Q: What surface does this minibinder cover on its target, a SnoaL-like domain-containing protein from Actinomycetes?

The target: MNTHITSARDVPTRLFAAFDAGDIAAVDTLVSPDLVDHNLPPGAPSAIEGMKGMIAAMRDGFTNPHHEIVYQAETDDGWVVSQWVVTATHTGPWFGLPATGRDVTCSGIDLARVVDGRIVEVRHVEELLQLQMQMQLTG

The starting binder: MKIVEIIEFPDKGIIVVIEQDEENPNQFKVFIIDKLDPEKDRTFRIKGEYDFLKEAVKKIVEEELKK

The two are predicted to dock like this:
């Protein structure tokens, strides 16, 4: 009996789990080394190294991150749309902001094109203003 | 907000996502997401009954894509 991954959505789901675990090595299994991140400006260096750097930054800035996937669907042309909500505690530095100790949440929508069990292209939309306001609310 | 519908426009490289407000179920947020270019993304809010909203959103998206 052959066992194989039969759903494209399994790949982004495992990637969100890798983000939660701080598991940078899992990226090499789930993501193409030639990843294209369309949110990056043209000519940006390696998107896969940028993704690994984001996992490291989240690991440094937050404790107990958890992505909940609240909606997920596959398109006819091979994209997986994932709506997510992440919760975490802001315990370390984050893009120049010192830790606040606050529990924070952020939501977003990821589009990932999956080919042969790996993500090859991404687009993403995050509610970053909402997150920033949570981290500014000491006064 | 929770996604209730996705509308594909593959010939235009667009995915449309409709989110419904969980506390105000006749209020919606619509994302027109360009697969390749985030500067072409559009977001707007609309109010209405869901059963009629889907067709209205399709017409609005088609009008936006003509620009």
């Amino acid at each position: 009996m052959n066992t194989h991954i039969t759903s494209a959505r399994d790949v982004p789901t495992r990637l969100f789990a890798a983000f939660d675990a701080g598991d940078i090595a899992a990226v090499d299994t789930l993501v193409s080394p030639d990843l294209v991140d369309h949110n990056l400006p043209p000519g940006a260096p390696s998107a896969i190294e940028g993704m690994k750097g984001m996992i490291a930054a989240m690991r440094d800035g937050f404790t107990n991150p958890h992505h909940e996937i609240v909606y997920q669907a596959e398109t006819d042309d091979g994209w997986v749309v994932s709506q997510w909500v992440v919760t975490a505690t802001h315990t370390g530095p984050w893009f120049g902001l010192p830790a606040t100790g606050r529990d924070v949440t952020c939501s977003g929508i990821d589009l990932a094109r999956v080919v042969d069990g790996r993500i090859v292209e991404v687009r993403h939309v995050e509610e970053l203003l909402q997150l920033q306001m949570q981290m500014q609310l000491t006064g | 907000m929770k996604i209730v519908e996705i509308i594909e426009f593959p010939d235009k490289g667009i995915i449309v996502v409709i989110e419904q407000d969980e506390e105000n179920p006749n209020q919606f947020k619509v994302f027109i997401i360009d697969k390749l270019d985030p500067e072409k993304d559009r977001t707007f809010r609309i109010k209405g009954e869901y059963d009629f909203l889907k067709e209205a959103v399709k017409k609005i998206v088609e009008e936006e894509l003509k620009k």

A: It covers a sheet bearing target Y71, V81, I109, L111 and V125, bordered by polar H38, D77, Q83 and R123. All structures and binding effects here are predicted, not measured. Each trial makes replacements in the parent, the best binder so far.

Q: Trial 1 makes I to L at position 3, E to V at position 8, I to L at position 15 and P to A at position 38. What happens?

A: On the target, position 3 touches Y71 and Q83; position 8, T75 and D76; position 15, T75, V81 and L111; position 38, H38 and R123. The modelled interaction gets much weaker. No reliable pose emerges to show why.

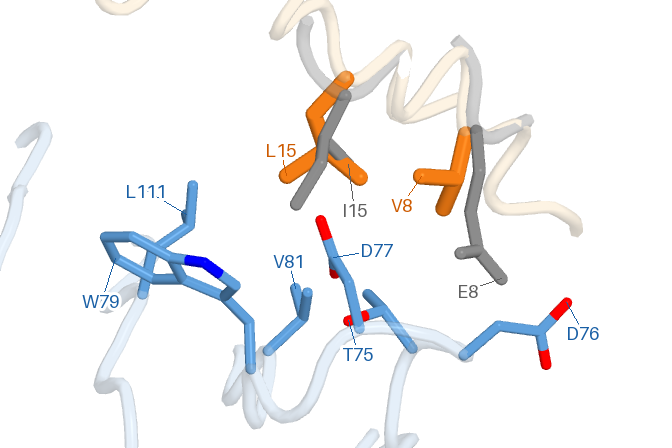
Replacements I to L at position 15 and E to V at position 8, overlaid on the parent's pose (old side chains gray, new orange), near target T75, D76 and L111 (blue). Each close-up shows one of several predicted models, with close polar atoms joined by dashes; the description keeps to bonds found in a majority of the models.

Q: What about K to R at position 2 with L to K at position 36?

A: Binder K2 grazes target V70 and Q83, and binder L36 rests against target H38. The pair is computed to be favorable and is carried forward. Binder R2 still grazes target Q83, and binder K36 retains target H38. Lysine may suit the nearby acidic target E121, though neither replacement is isolated.

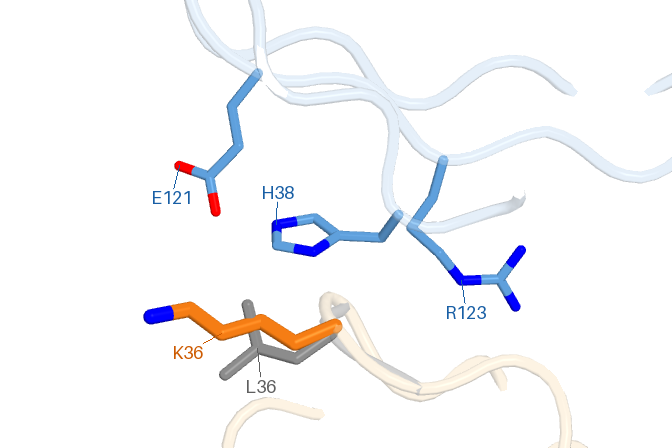
L to K at position 36, near target H38 and E121.

Q: And R to N at position 2 with E to Q at position 8?

A: Binder R2 brushes target Q83. Binder E8 touches target T75 and hydrogen-bonds to the backbone of target D76, close to the negative charges of target D76 and D77. The modelled interaction gets weaker. Binder Q8 keeps both contacts without the repulsion, but binder I3 loses its backbone hydrogen bond to target Q83, which may outweigh that relief.

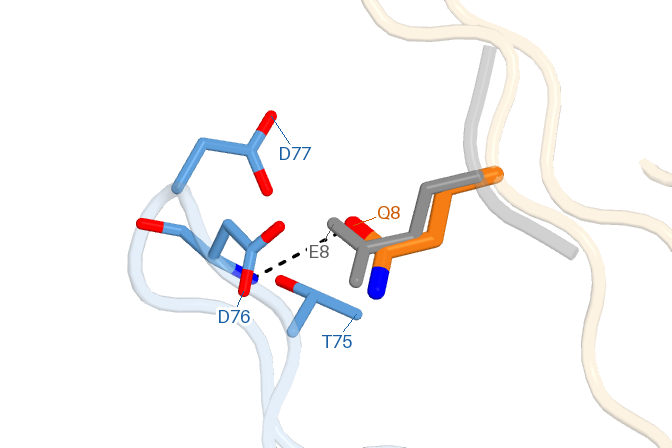
E to Q at position 8, near target T75, D76 and D77.

Q: Trial 4 combines I to L at position 3, E to A at position 8, D to I at position 34 and K to F at position 36. How does it fare?

A: Positions 3, 8 and 36 start with the contacts described, and binder D34 makes a backbone hydrogen bond to target R123. The set is computed to be strongly unfavorable, leaving no trustworthy pose to interpret.

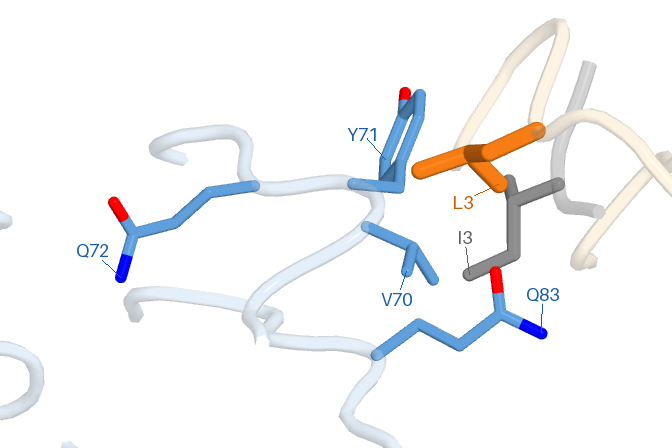
I to L at position 3, overlaid on the parent's pose near target Y71 and Q83.

Q: What of M to I at position 1, R to Y at position 2, D to L at position 34 and D to E at position 37?

A: Binder M1 and R2 skim target Q83, while binder D37 grazes target R123, the partner of position 34. The modelled interaction gets far weaker, and the binder's placement becomes too uncertain to suggest a cause.

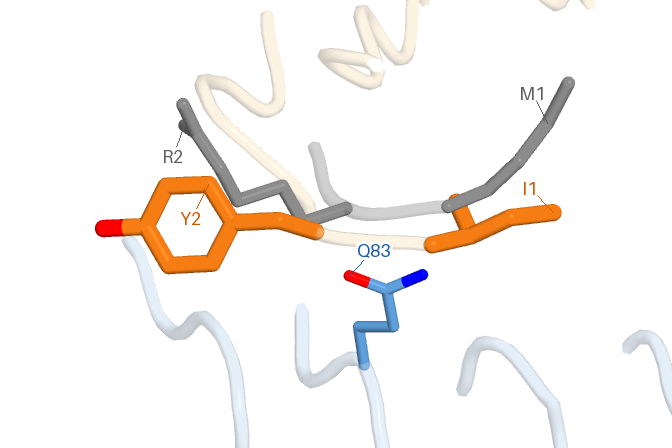
M to I at position 1 and R to Y at position 2, overlaid on the parent's pose near target Q83.

Q: Trial 6 has I to L at position 3, F to Y at position 31, K to L at position 36 and D to Y at position 41. The result?

A: Besides the contacts at positions 3 and 36, binder F31 lies against target I109 and V125, and binder D41 forms a salt bridge with target R123. This is computed to be very unfavorable, with no dependable pose. Tyrosine cannot keep that bridge, one possible cause among several.

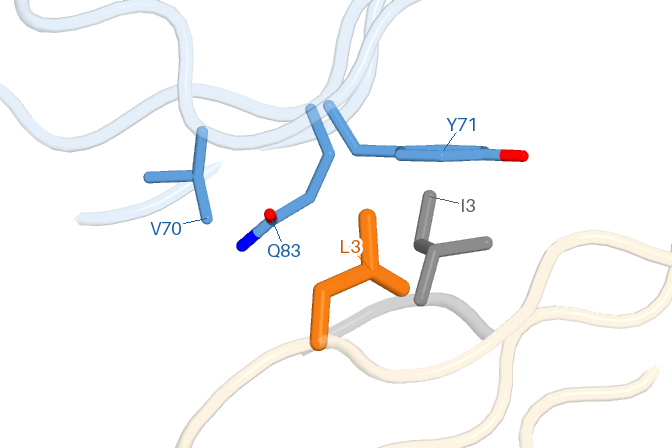
I to L at position 3, near target V70, Y71 and Q83.

Q: And M to T at position 1 with E to L at position 5?

A: The old residues only brush target Q83 and Y71, respectively. The modelled interaction gets much weaker and the pose is uncertain. Such light contacts do not explain it.

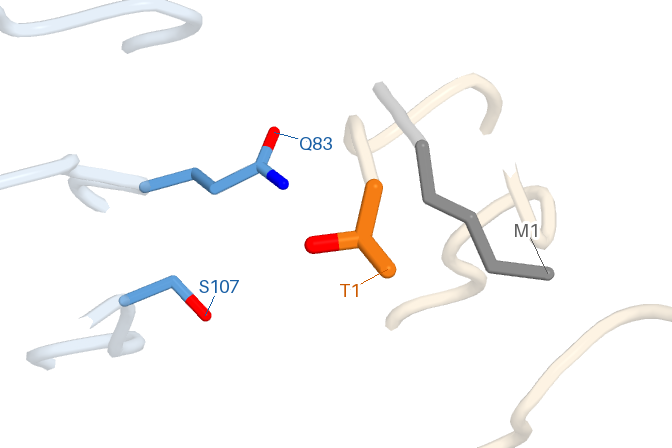
M to T at position 1, near target Q83 and S107.

Q: What follows from I to A at position 3, E to Q at position 19, K to M at position 36 and D to K at position 41?

A: Binder I3 and E19 hydrogen-bond to target Q83, while positions 36 and 41 meet target H38 and R123. The combination is computed to be strongly unfavorable. No clear pose results, but lysine at position 41 might repel target R123.

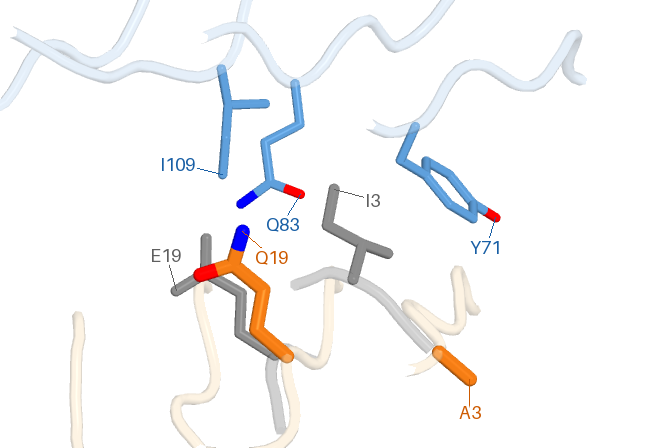
I to A at position 3 and E to Q at position 19, overlaid on the parent's pose near target Y71, Q83 and I109.

Q: What does D to P at position 34 do alone?

A: Binder D34 has the backbone hydrogen bond to target R123. With proline, the modelled interaction gets far weaker, and no credible pose remains. Proline lacks an amide hydrogen and restricts the backbone, so it probably distorts this strand. Losing aspartate may also matter, since the isoleucine and leucine variants fare poorly too.

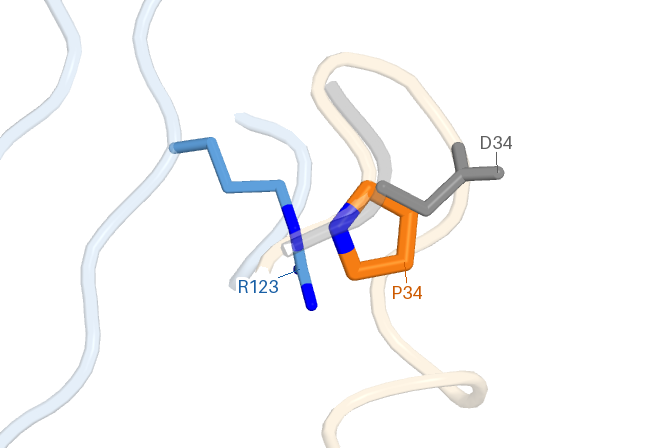
D to P at position 34, near target R123.

Q: And K to Q at position 36?

A: Binder K36 leans on target H38. The replacement is computed to be unfavorable, although glutamine keeps that contact and adds a backbone hydrogen bond to the histidine. This suggests that positive charge matters more here than the extra bond.

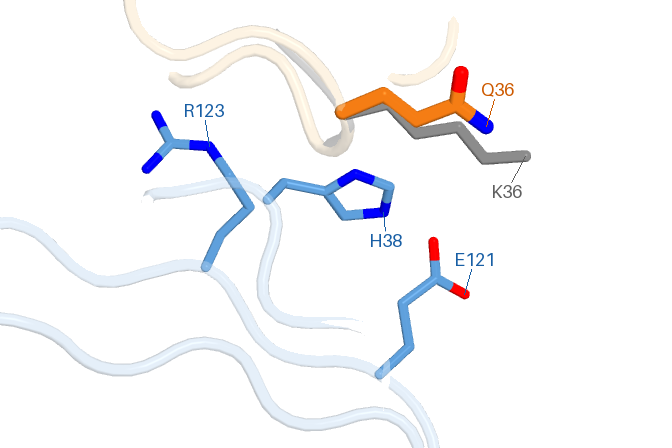
K to Q at position 36, near target H38 and E121.

Q: Trial 11 brings R to Q at position 2, E to Q at position 19, K to F at position 35 and K to Q at position 36. What happens?

A: Positions 2 and 19 meet target Q83, and position 36 target H38. Binder K35 forms a salt bridge with target D77 and lies against target W79. The modelled interaction gets much weaker, without a reliable pose. Removing both lysines plausibly contributes.

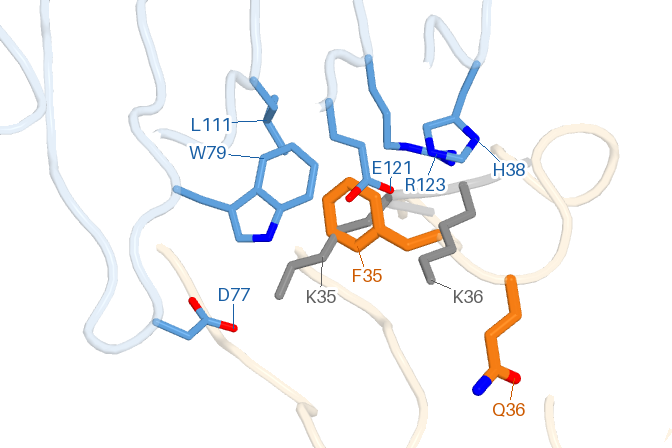
K to F at position 35 and K to Q at position 36, near target H38, D77 and W79.

Q: How about I to T at position 3 with K to Y at position 35?

A: Binder I3 contacts target Y71 and Q83, and binder K35 contacts target D77 and W79. The pair is computed to be highly unfavorable. The pose is unresolved, but reduced nonpolar packing, the missing salt bridge or both could be responsible.

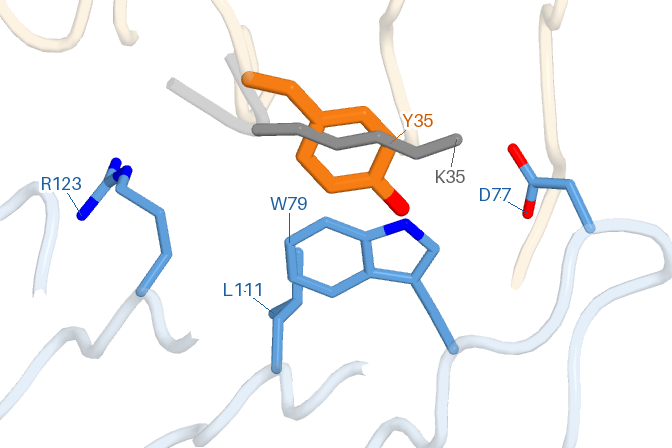
K to Y at position 35, overlaid on the parent's pose near target D77 and W79.

Q: What does F to I at position 31 do?

A: Binder F31 covers target I109 and V125. The modelled interaction gets stronger, making this the parent. Binder I31 only grazes target I109, while binder I6 regains a contact with target V81 lost in trial 2. A smaller, beta-branched residue suits a strand and may let the sheets settle together.

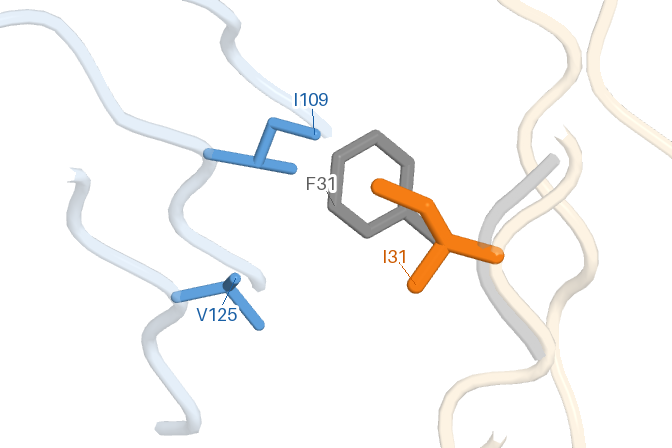
F to I at position 31, near target I109 and V125.

Q: And I to W at position 3, I to K at position 6, P to K at position 10 and K to L at position 36?

A: On the target, position 3 now touches Y71, Q83 and I109; position 6, Y71 and V81; position 10, D77 faintly; position 36, H38. The set is computed to be very unfavorable, with no dependable placement. Added bulk and charge around target Y71 may disrupt packing.

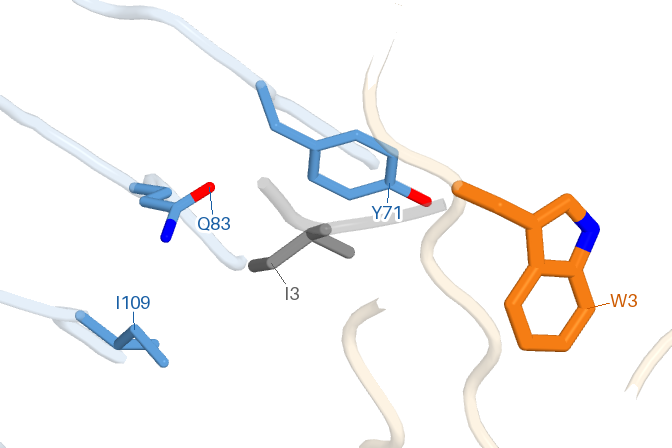
I to W at position 3, overlaid on the parent's pose near target Y71, Q83 and I109.

Q: What about I to W at position 3 with E to W at position 19?

A: Both old residues hydrogen-bond to target Q83, binder I3 through the backbone. The modelled interaction gets far weaker. Two large rings could crowd that spot, though there is no trustworthy pose to confirm it.

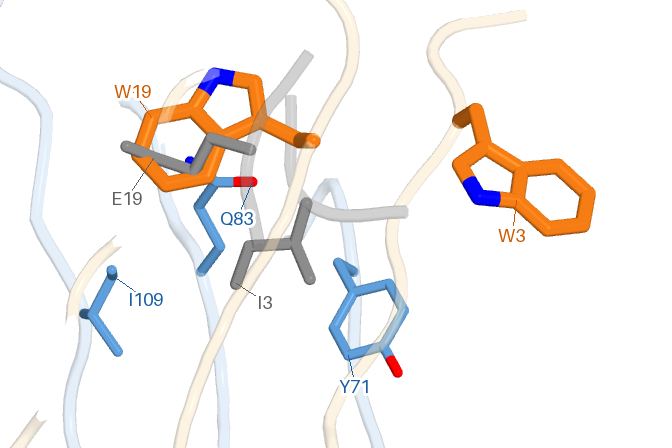
I to W at position 3 and E to W at position 19, overlaid on the parent's pose near target Y71 and Q83.

Q: Trial 16 pairs V to L at position 17 with I to V at position 33. How does it fare?

A: Binder V17 scarcely reaches target I109, and binder I33 sits against target L111. The pair is computed to be favorable and is kept. Binder L17 packs against target I109, binder V33 and I31 meet target V125, and binder K29 gains a salt bridge with target E126. Redistributing bulk seems to improve the fit, although binder E19 now lies near that same acid and binder I6 leaves target V81.

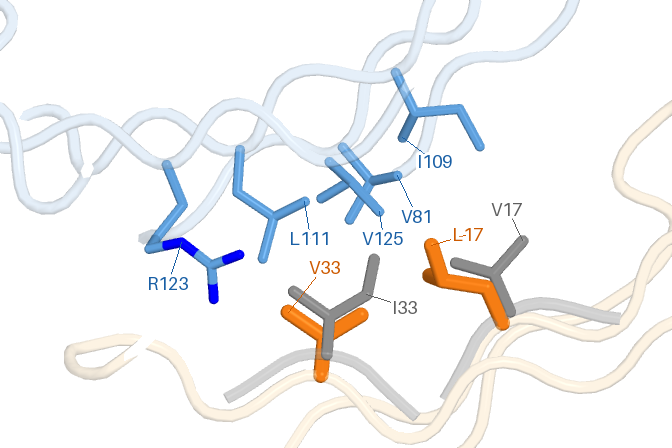
V to L at position 17 and I to V at position 33, near target I109, L111 and V125.

Q: And K to D at position 35 with P to Y at position 38?

A: Binder K35 pairs with target D77, and binder P38 nestles against target H38, N39 and R123. The modelled interaction gets much weaker, leaving the pose in doubt. Aspartate may repel target D77, and tyrosine may not fit in proline's place.

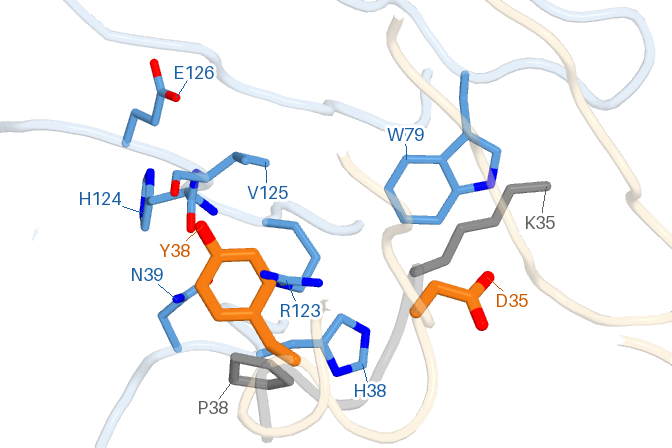
K to D at position 35 and P to Y at position 38, overlaid on the parent's pose near target H38, W79 and R123.

Q: What of N to L at position 26, Q to K at position 27, E to S at position 49 and I to L at position 60?

A: None of the old residues touches the target consistently. The set is computed to be favorable and is carried forward. The new residues make no steady contact either, and binder I15 loses target V81, so the contacts do not explain the gain.

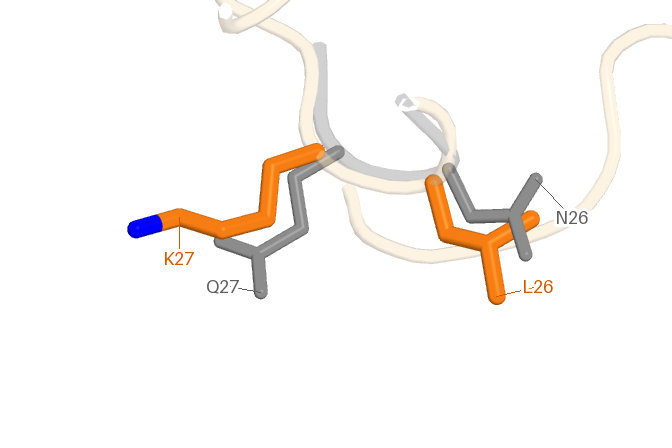
N to L at position 26 and Q to K at position 27, with no target residue close enough to draw.

Q: Which design is best overall?

A: The one from trial 18, which also inherits the replacements of trials 2, 13 and 16. Its modelled interaction is far stronger than the starting binder's, and its interface is confidently predicted.

Its sequence: MRIVEIIEFPDKGIIVLIEQDEENPLKFKVIIVDKKDPEKDRTFRIKGSYDFLKEAVKKLVEEELKK

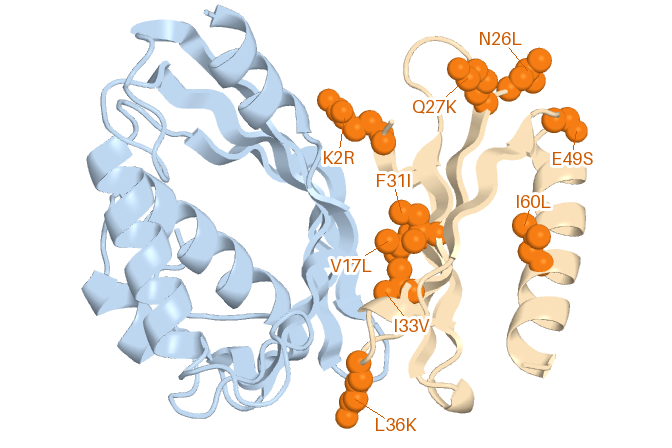
The final complex, with the target pale blue, the binder pale orange and side chains that differ from the start as orange spheres.

Q: What does this target want from a binder?

A: The predictions favor medium-sized aliphatic side chains across the sheet: binder I3 and I6 on target Y71, binder I15 on target L111, binder L17 on target I109, and binder I31 and V33 on target V125. Binder M1, I3 and E19 hydrogen-bond to target Q83, and binder D34 makes a backbone bond to target R123.

At the rim, they favor complementary charges. Binder K35, K36 and D41 end up bridging to target D77, E121 and R123, respectively, with compact binder P38 alongside.

They disfavor proline at position 34 and glutamine at position 36, and prefer isoleucine to phenylalanine at position 31. Every variant replacing binder I3, E19, K35 or D41 is computed to be far worse, so those are best retained, though none is changed alone.